Researcher: A helical surface crowded with acidic side chains and a few arginines is awkward to bind, because polar groups that give up water need new partners. Here it belongs to a MarR family transcriptional regulator from Alphaproteobacteria.

The target sequence is: MKNTDGTERLGFLIHDAARLLRKRFEVRAAGYGLSAAQWRLLFRLVKEEGMAQARLAELLEIEPISVSRLLDRMEEGGWIERRPSPSDRRVRVVYPTGKARTTFGAVKEVAGTIYQEALDGMSSAERSALLRGLETILANLAEGEPARCEQGPAAKVDERVPEAVEGTNG

The starting nanobody is: EVQLVESGGGLVQAGGSLRLSCAASGSIANFNVMGWYRQAPGKQRVVVASITRTGQAFYSNSVKGRFTISRDNAKNTVYLQMNSLKPEDTAVYYCWLSRRIGNEYWGQGTQVTVSS

Predicted structure:
């Protein structure tokens, strides 16, 4: 199949858009005292508390030793705590602290300013089409997660996804 | 290079109103977003409101419905109308702007104090 018209730019556009969003976030969130990697980890934890350390390494696509070191620093700073899993005491699970949850709320609003900046000049229809297009790409390329974005609040499923696609190319 | 000067802060009773102004000393034609942050004693600086180049506004949940951000490009000025003020709105308010190339500029801040 030939991708010579317009679609050749897809990979470049996604890569650069993600890089620029991340760079803006690093600047605007710098005063909160966490690195970009620590923010990615915290974002996962607030959405799904009690996650195993090995699962975090998998989701962030980094070596287990790197995740262990990252978590050590975050625990030292009062952002997370680790406990044995109730269902398997050999497994260490990670929880955000109250400090982390409060700070996450403020930082979400910082992210909101970045999204409004990035989407400025787009109509509601254009914004919806962009988001739906990105969701379609994720569904086509992310095995095992074809319906995650469609599962509603009633299912209360763990939010997974998007990190495997958004973060890996960043 | 842009300098930002805030004005309009002061002491006001709960339920009252204030209007903050932020005058830029240089061109703001190429900014993507401008707005206001605030920092209460002993707390981190947080977003209050922002307005994009095309006029779209974002508000923190804590001020939504009470504050209105606006801008006047001819005067290189952004405004924050603060109504129904509460003691928890007490803070130093900082004007802020971000250009398209990512450069950010901050004012020196103006004190807003809301007495109960």
């Amino acid at each position: 199949m030939k991708n010579t018209d317009g679609t050749e730019r897809l990979g470049f556009l996604i890569h650069d858009a993600a890089r620029l969003l991340r760079k803006r976030f690093e600047v605007r969130a710098a005063g909160y005292g966490l690195s970009a990697a620590q923010w990615r980890l915290l974002f996962r934890l607030v959405k799904e508390e009690g996650m195993a350390q090995a699962r975090l390494a998998e989701l962030l696509e980094i070596e287990p030793i790197s995740v262990s070191r990252l978590l050590d620093r975050m625990e030292e700073g009062g952002w997370i705590e680790r406990r044995p899993s109730p269902s398997d005491r050999r497994v260490r699970v990670v929880y955000p602290t109250g400090k982390a949850r409060t700070t996450f709320g403020a930082v979400k609003e910082v992210a909101g300013t970045i999204y409004q900046e990035a989407l400025d000049g787009m109509s509601s229809a254009e914004r919806s089409a962009l988001l739906r297009g990105l969701e379609t790409i994720l569904a086509n390329l992310a095995e095992g997660e074809p319906a995650r974005c469609e599962q509603g609040p009633a299912a209360k499923v763990d939010e997974r996804v998007p990190e495997a696609v958004e973060g890996t190319n960043g | 290079e842009v300098q930002l000067v805030e004005s309009g802060g002061g002491l006001v009773q709960a339920g009252g109103s204030l209007r903050l102004s932020c005058a830029a000393s240089g061109s703001i034609a190429n900014f993507n977003v401008m707005g206001w942050y605030r920092q209460a004693p002993g707390k981190q600086r947080v977003v209050v409101a922002s307005i994009t180049r095309t006029g779209q506004a974002f508000y923190s949940n804590s001020v939504k419905g009470r504050f209105t951000i606006s801008r006047d490009n001819a005067k290189n000025t952004v405004y924050l109308q603060m109504n129904s003020l509460k003691p928890e709105d007490t803070a130093v308010y900082y004007c802020w702007l971000s250009r398209r190339i990512g450069n950010e500029y901050w004012g020196q801040g103006t004190q807003v104090t809301v007495s109960s």

Modeller: All the structures and binding effects I describe come from a prediction model, with no laboratory test behind them. Numbering is sequential along each chain, not an antibody scheme, and residues are the binder's unless assigned to the target. Each candidate is built on the reference, the best design so far.

Researcher: S50 grazes target T113, and W96 rests against target R28. Which ranks higher, the candidate with S50T and W96D or the starting reference?

Modeller: The reference is predicted to bind far more strongly. The candidate has no reliable placement. Aspartate might seem to suit an arginine, but it lacks tryptophan's broad face, which may matter more. S50T could also contribute.

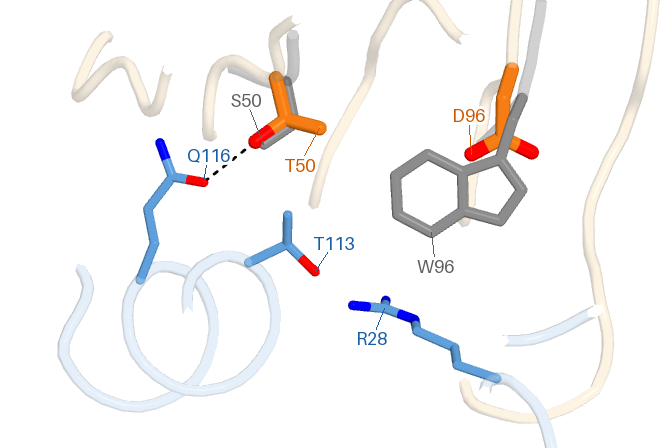
S50T and W96D near target R28, T113 and Q116, with old side chains gray, new ones orange and target residues blue. Throughout, dashed lines are the polar contacts of just the one model drawn; only those that persist from model to model count as bonds in the text.

Researcher: N32 hydrogen-bonds to target E117, S98 does so to target R28, and R100 brushes target R24. Is the binder improved by N32Y, S98G and R100M?

Modeller: It appears not; predicted binding worsens greatly, and no dependable pose emerges. Replacing two small hydrogen-bonding groups plausibly leaves target charges without partners.

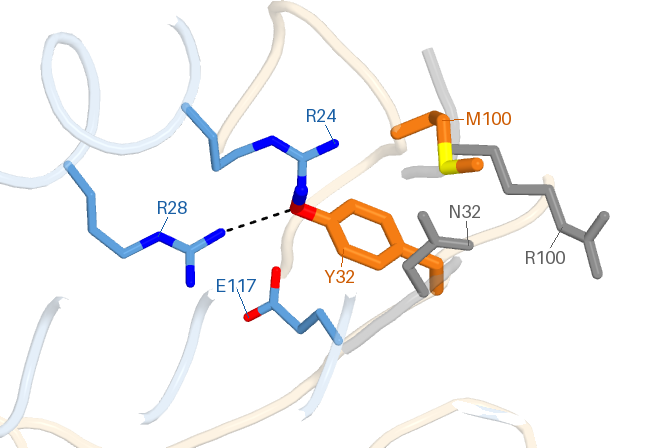
N32Y and R100M with target R24, R28 and E117.

Researcher: Does binding get worse or better with W96E and G102K? W96 lies on target R28, while G102 has no steady contact.

Modeller: Worse, the predictions suggest. Neither new residue holds a contact, and E104 loses its salt bridge to target R28. V46 now meets target A106, and S98 and the I101 backbone bond to target R24, but these apparently cannot replace the hold on target R28.

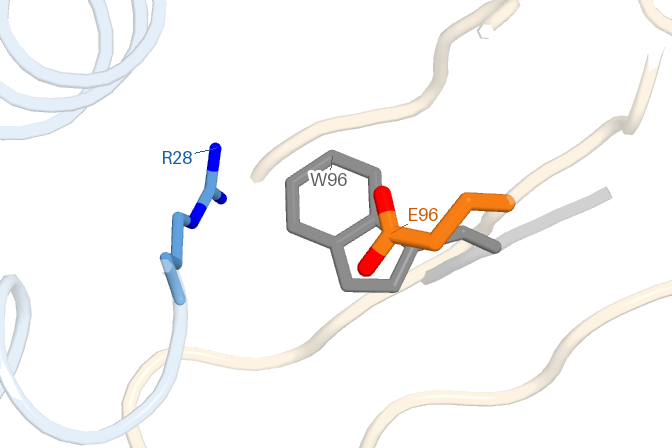
W96E beside target R28.

Researcher: S50 skims target T113, the R53 backbone bonds to target D120, and G102 is free. Does a candidate with S50G, R53Y and G102P outperform the reference?

Modeller: No, it is predicted to underperform badly, with no trustworthy pose. Glycine loosens a backbone and proline restricts it, so loop shapes may change. A positive charge near an acidic patch also disappears.

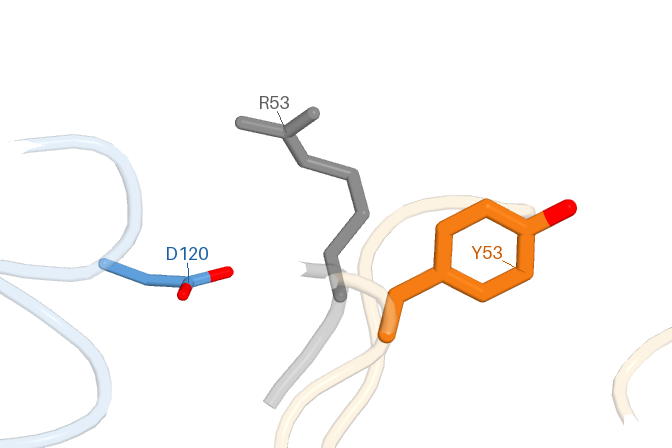
R53Y beside target D120.

Researcher: Q56 lightly touches target Q116, D120 and R127, and I101 has no stable partner. How do Q56S and I101R together rank against the reference?

Modeller: The candidate appears stronger in the predictions and becomes the reference. The S56 backbone hydrogen-bonds to target Q116, while R101 only grazes target R24. The smaller serine may let CDR2 approach more closely, though neither mutation is tested alone.

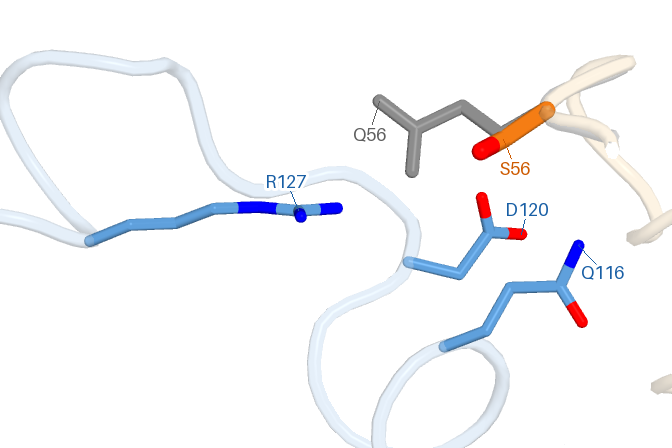
Q56S with target Q116, D120 and R127.

Researcher: S50 now hydrogen-bonds to target Q116. T52 contacts target Q116 and bonds to target D120, and W96 covers target R28. Do S50Y, T52S and W96F improve the binder?

Modeller: It appears not; modelled binding is much worse, and the placement is uncertain. Tyrosine may be too bulky for the serine's space, and phenylalanine offers the arginine a smaller face.

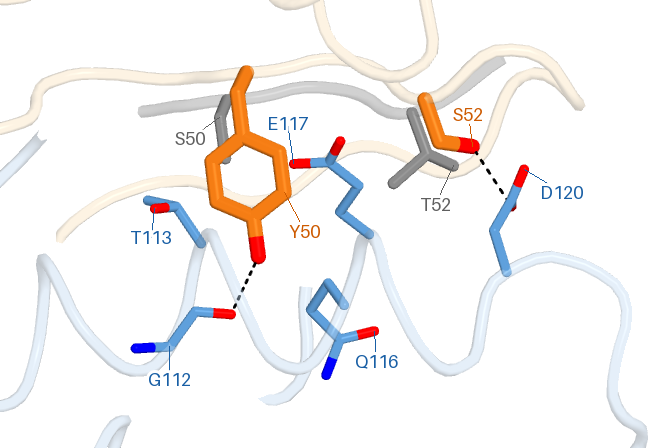
S50Y and T52S with target G112, T113, Q116, E117 and D120.

Researcher: V33 meets target E117, and F58 spans target E109, G112, T113 and Q116. E104 touches target V27 and forms a salt bridge with target R28. Is binding worse or better with V33I, F58Y and E104D?

Modeller: Worse, by prediction. I33 adds contact with target T113 and Q116, but Y58 and D104 hardly reach their partners, and S60 and N61 lose their bonds to target E109. Aspartate may be too short, and the added hydroxyl may displace the ring.

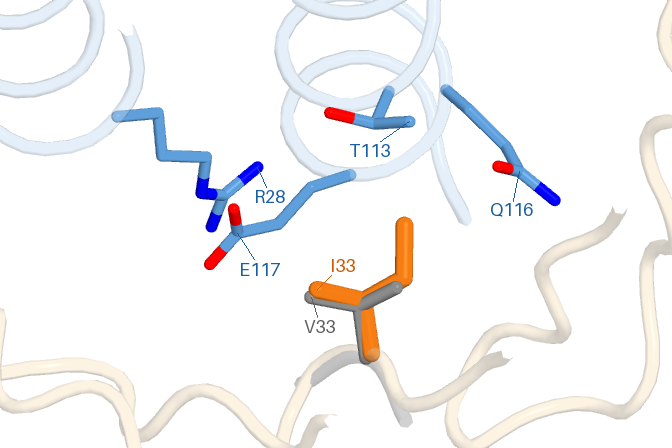
V33I with target R28, T113, Q116 and E117.

Researcher: S50 bonds to target Q116, and S98 to target R28. Does the candidate carrying S50R and S98E outperform the reference?

Modeller: No, it is expected to fall far short, and it finds no convincing pose. Although the target offers opposite charges for both, these long side chains may not fit where serines do.

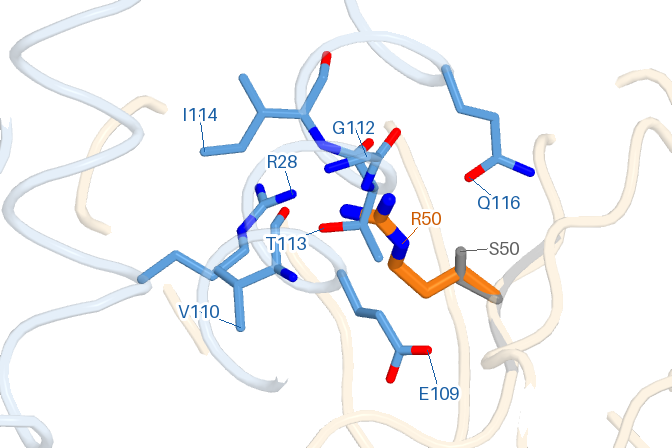
S50R overlaid on the reference pose, among target residues including R28, E109, T113 and Q116.

Researcher: N30 has no steady contact, T52 sits against target Q116 and D120, and G102 skims target R24 and V27. Rank the combination N30D, T52S and G102T against the reference.

Modeller: The reference is computed to bind more strongly. S52 keeps threonine's contacts and T102 settles against target K23 and R24, while F58 loses target Q116. The contacts don't clearly explain the decline.

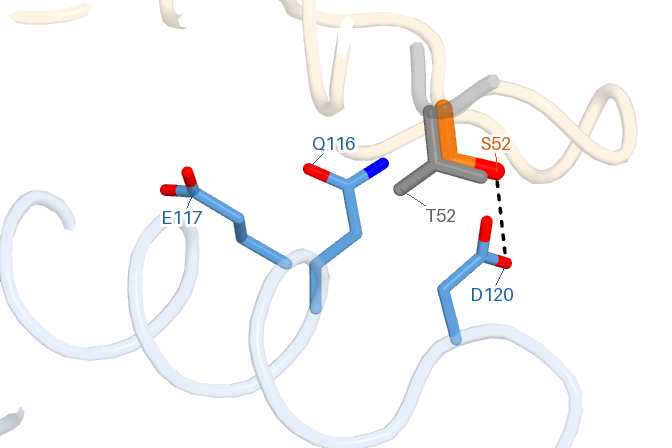
T52S with target Q116, E117 and D120.

Researcher: The S56 backbone bonds to target Q116, and F58 lies along the target helix from E109 to Q116. Is the binder improved by S56E and F58Y?

Modeller: It appears not; predicted binding worsens. E56 keeps the backbone bond and gains a salt bridge to target R127, but sits near target D120, which probably repels it. Y58, S60 and N61 all lose target E109. Both F58Y candidates break those framework bonds, which casts suspicion on the hydroxyl.

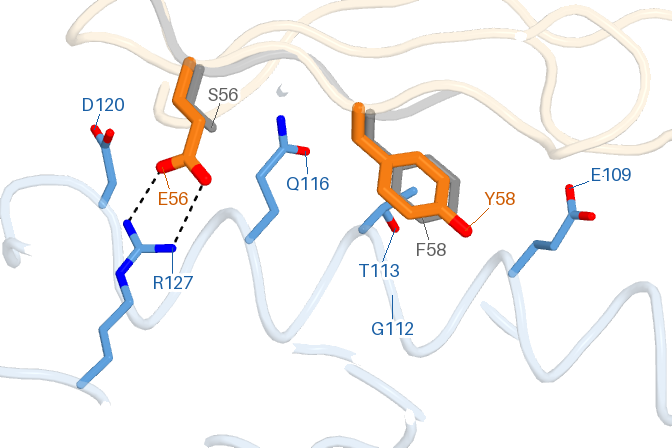
F58Y and S56E with target E109, G112, T113, Q116, D120 and R127.

Researcher: N32 bonds to target E117, S50 bonds to target Q116, and F58 covers the adjoining helix surface. Do N32D, S50N and F58L make binding worse or better?

Modeller: Much worse, in the model, with no reliable pose to inspect. D32 would put an acid beside target E117, and leucine lacks the flat ring, so repulsion and poorer packing are both plausible.

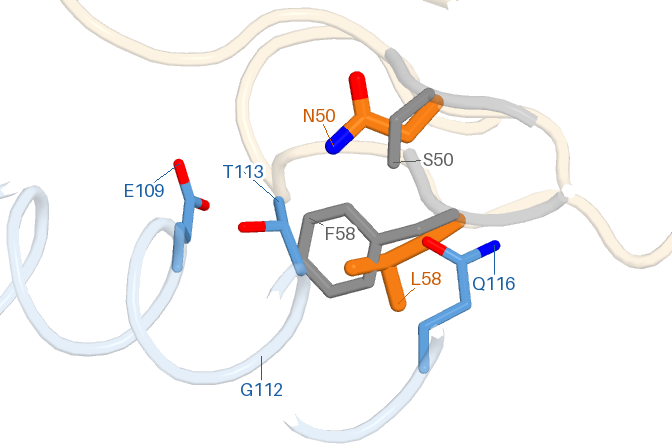
F58L and S50N with target E109, G112, T113 and Q116.

Researcher: T52 and T54 both hydrogen-bond to target D120, T52 also touches target Q116, and G55 has no regular contact. Does a candidate with T52G, T54R and G55R outperform the reference?

Modeller: Yes, it is predicted to outperform, and all three mutations carry forward. G52 scarcely touches target D120, but the backbones of R53, R54, R55 and S56 all bond to it. R54 also rests on target G121, and S56 bonds to the backbone of target Q116. The loop seems to reshape around the aspartate. Positive charge may help, although no new salt bridge appears.

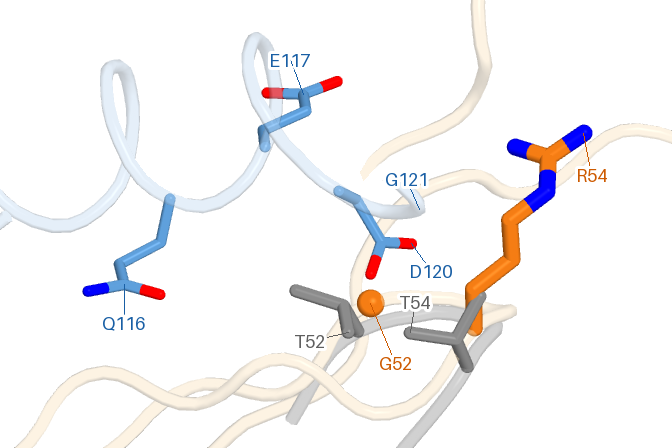
T54R and T52G with target Q116, E117, D120 and G121.

Researcher: In this reference, S50 presses against target T113, A57 grazes target Q116, and W96 stays on target R28. Where does a candidate with S50D, A57G and W96F rank?

Modeller: The reference is far stronger by prediction, and the candidate cannot be placed with confidence. Burying an acid against an acidic helix could be costly, as could shrinking the ring.

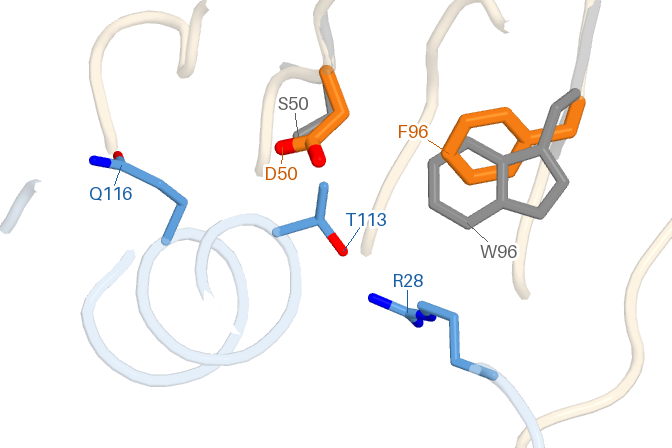
S50D and W96F overlaid on the reference pose, with target R28, T113 and Q116.

Researcher: S56 bonds to target Q116 and D120, while A57 just reaches target Q116. Is the binder improved by S56N and A57T?

Modeller: It appears not; predicted binding is about the same, so the reference stays. N56 keeps bonds to both partners and adds one to target R127, while T57 remains marginal. The new bond may simply offset the lost side-chain bond to target D120.

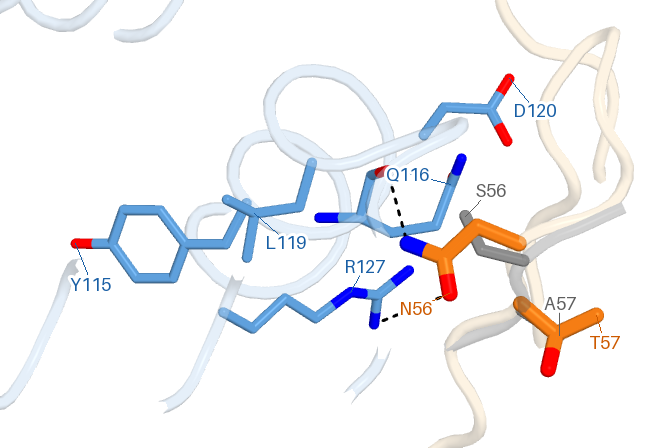
S56N and A57T with target Y115, Q116, L119, D120 and R127.

Researcher: N32 and V33 both engage target E117, and Y59 has no lasting contact. Does binding get worse or better with N32E, V33I and Y59N?

Modeller: Worse, according to the model. I33 adds target T113, but E32 loses the bond to target E117, possibly through repulsion. The bonds from S60 to target E109 and from S98 to target R28 also vanish.

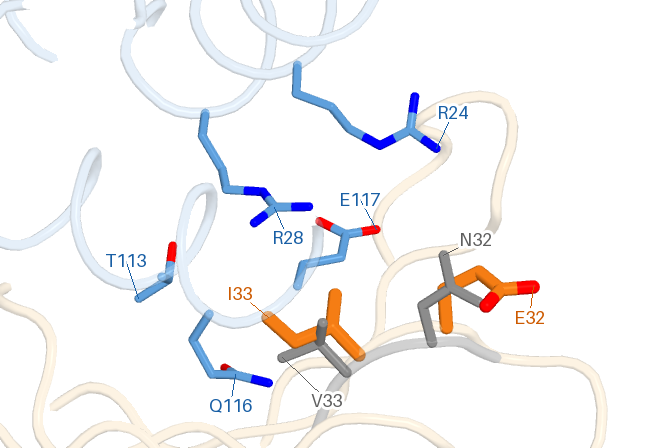
V33I and N32E with target R24, R28, T113, Q116 and E117.

Researcher: F58 covers its helix patch and target N169, S98 bonds to target R28, and R101 brushes target R24. Do F58W, S98T and R101T together outperform the reference?

Modeller: No, they are predicted to underperform. W58 keeps the helix but loses target N169, T98 loses the bond to target R28, and T101 stays peripheral. S56 trades two bonds for one to target R127, and N61 releases target E109. The larger groups at 58 and 98 may nudge the interface out of register.

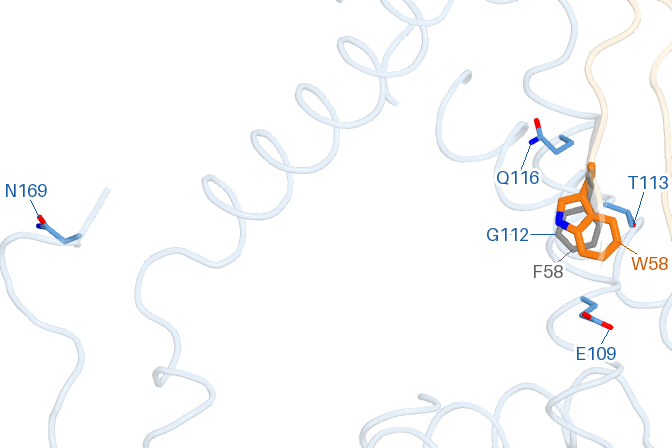
F58W with target E109, G112, T113, Q116 and N169.

Researcher: The R55 backbone bonds to target D120, and E104 leans on target V27. Which binds more strongly, the candidate with R55Y and E104W or the reference?

Modeller: The reference, by prediction. W104 contacts target V27 and R28, but S98 loses its bond to that arginine, and Y55 loses the bond to target D120. The added packing apparently cannot repay those losses.

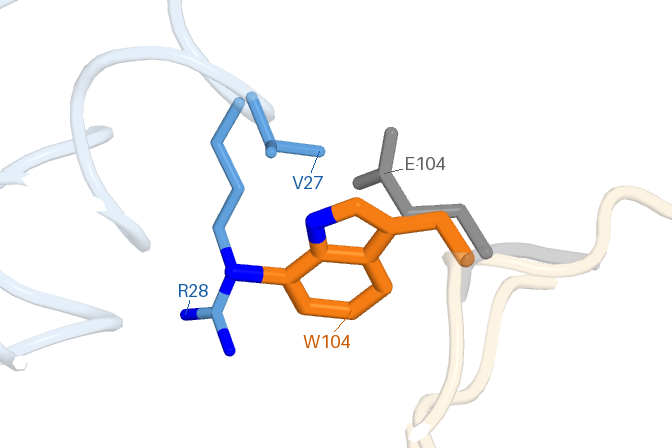
E104W with target V27 and R28.

Researcher: Which design is best overall?

Modeller: The one carrying T52G, T54R, G55R, Q56S and I101R. It is predicted to bind far better than the start, with moderate confidence in its interface.

Its sequence is: EVQLVESGGGLVQAGGSLRLSCAASGSIANFNVMGWYRQAPGKQRVVVASIGRRRSAFYSNSVKGRFTISRDNAKNTVYLQMNSLKPEDTAVYYCWLSRRRGNEYWGQGTQVTVSS

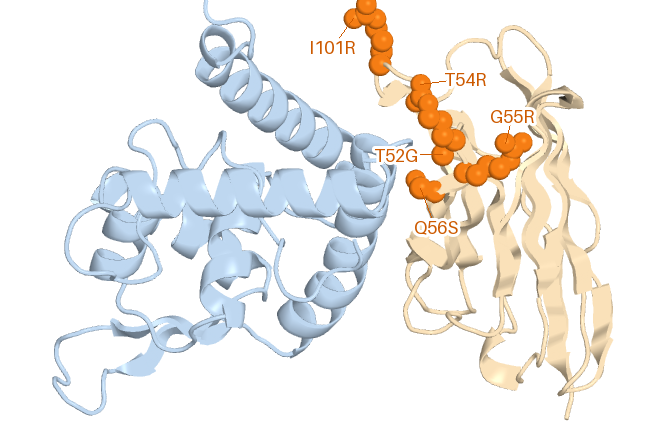
The final complex, with the target pale blue, the binder pale orange and side chains that differ from the start as orange spheres.

Researcher: What does this target want from a binder?

Modeller: The predictions favor a CDR2 backbone that cradles target D120, with glycine at 52, arginines at 53 to 55, and serine or asparagine at 56. They favor F58 along the helix, S60 and N61 bonding to target E109, and neutral N32 with V33 against target E117. W96 and small, polar S98 hold target R28, while framework Q44, R45 and V47 extend the interface.

They disfavor acids facing target E117 or D120, and replacements for F58, W96 or S98. Every candidate that changes S50 loses a reliable pose, so serine is the safer choice there. Because the mutations always come in groups, each of these preferences remains an inference.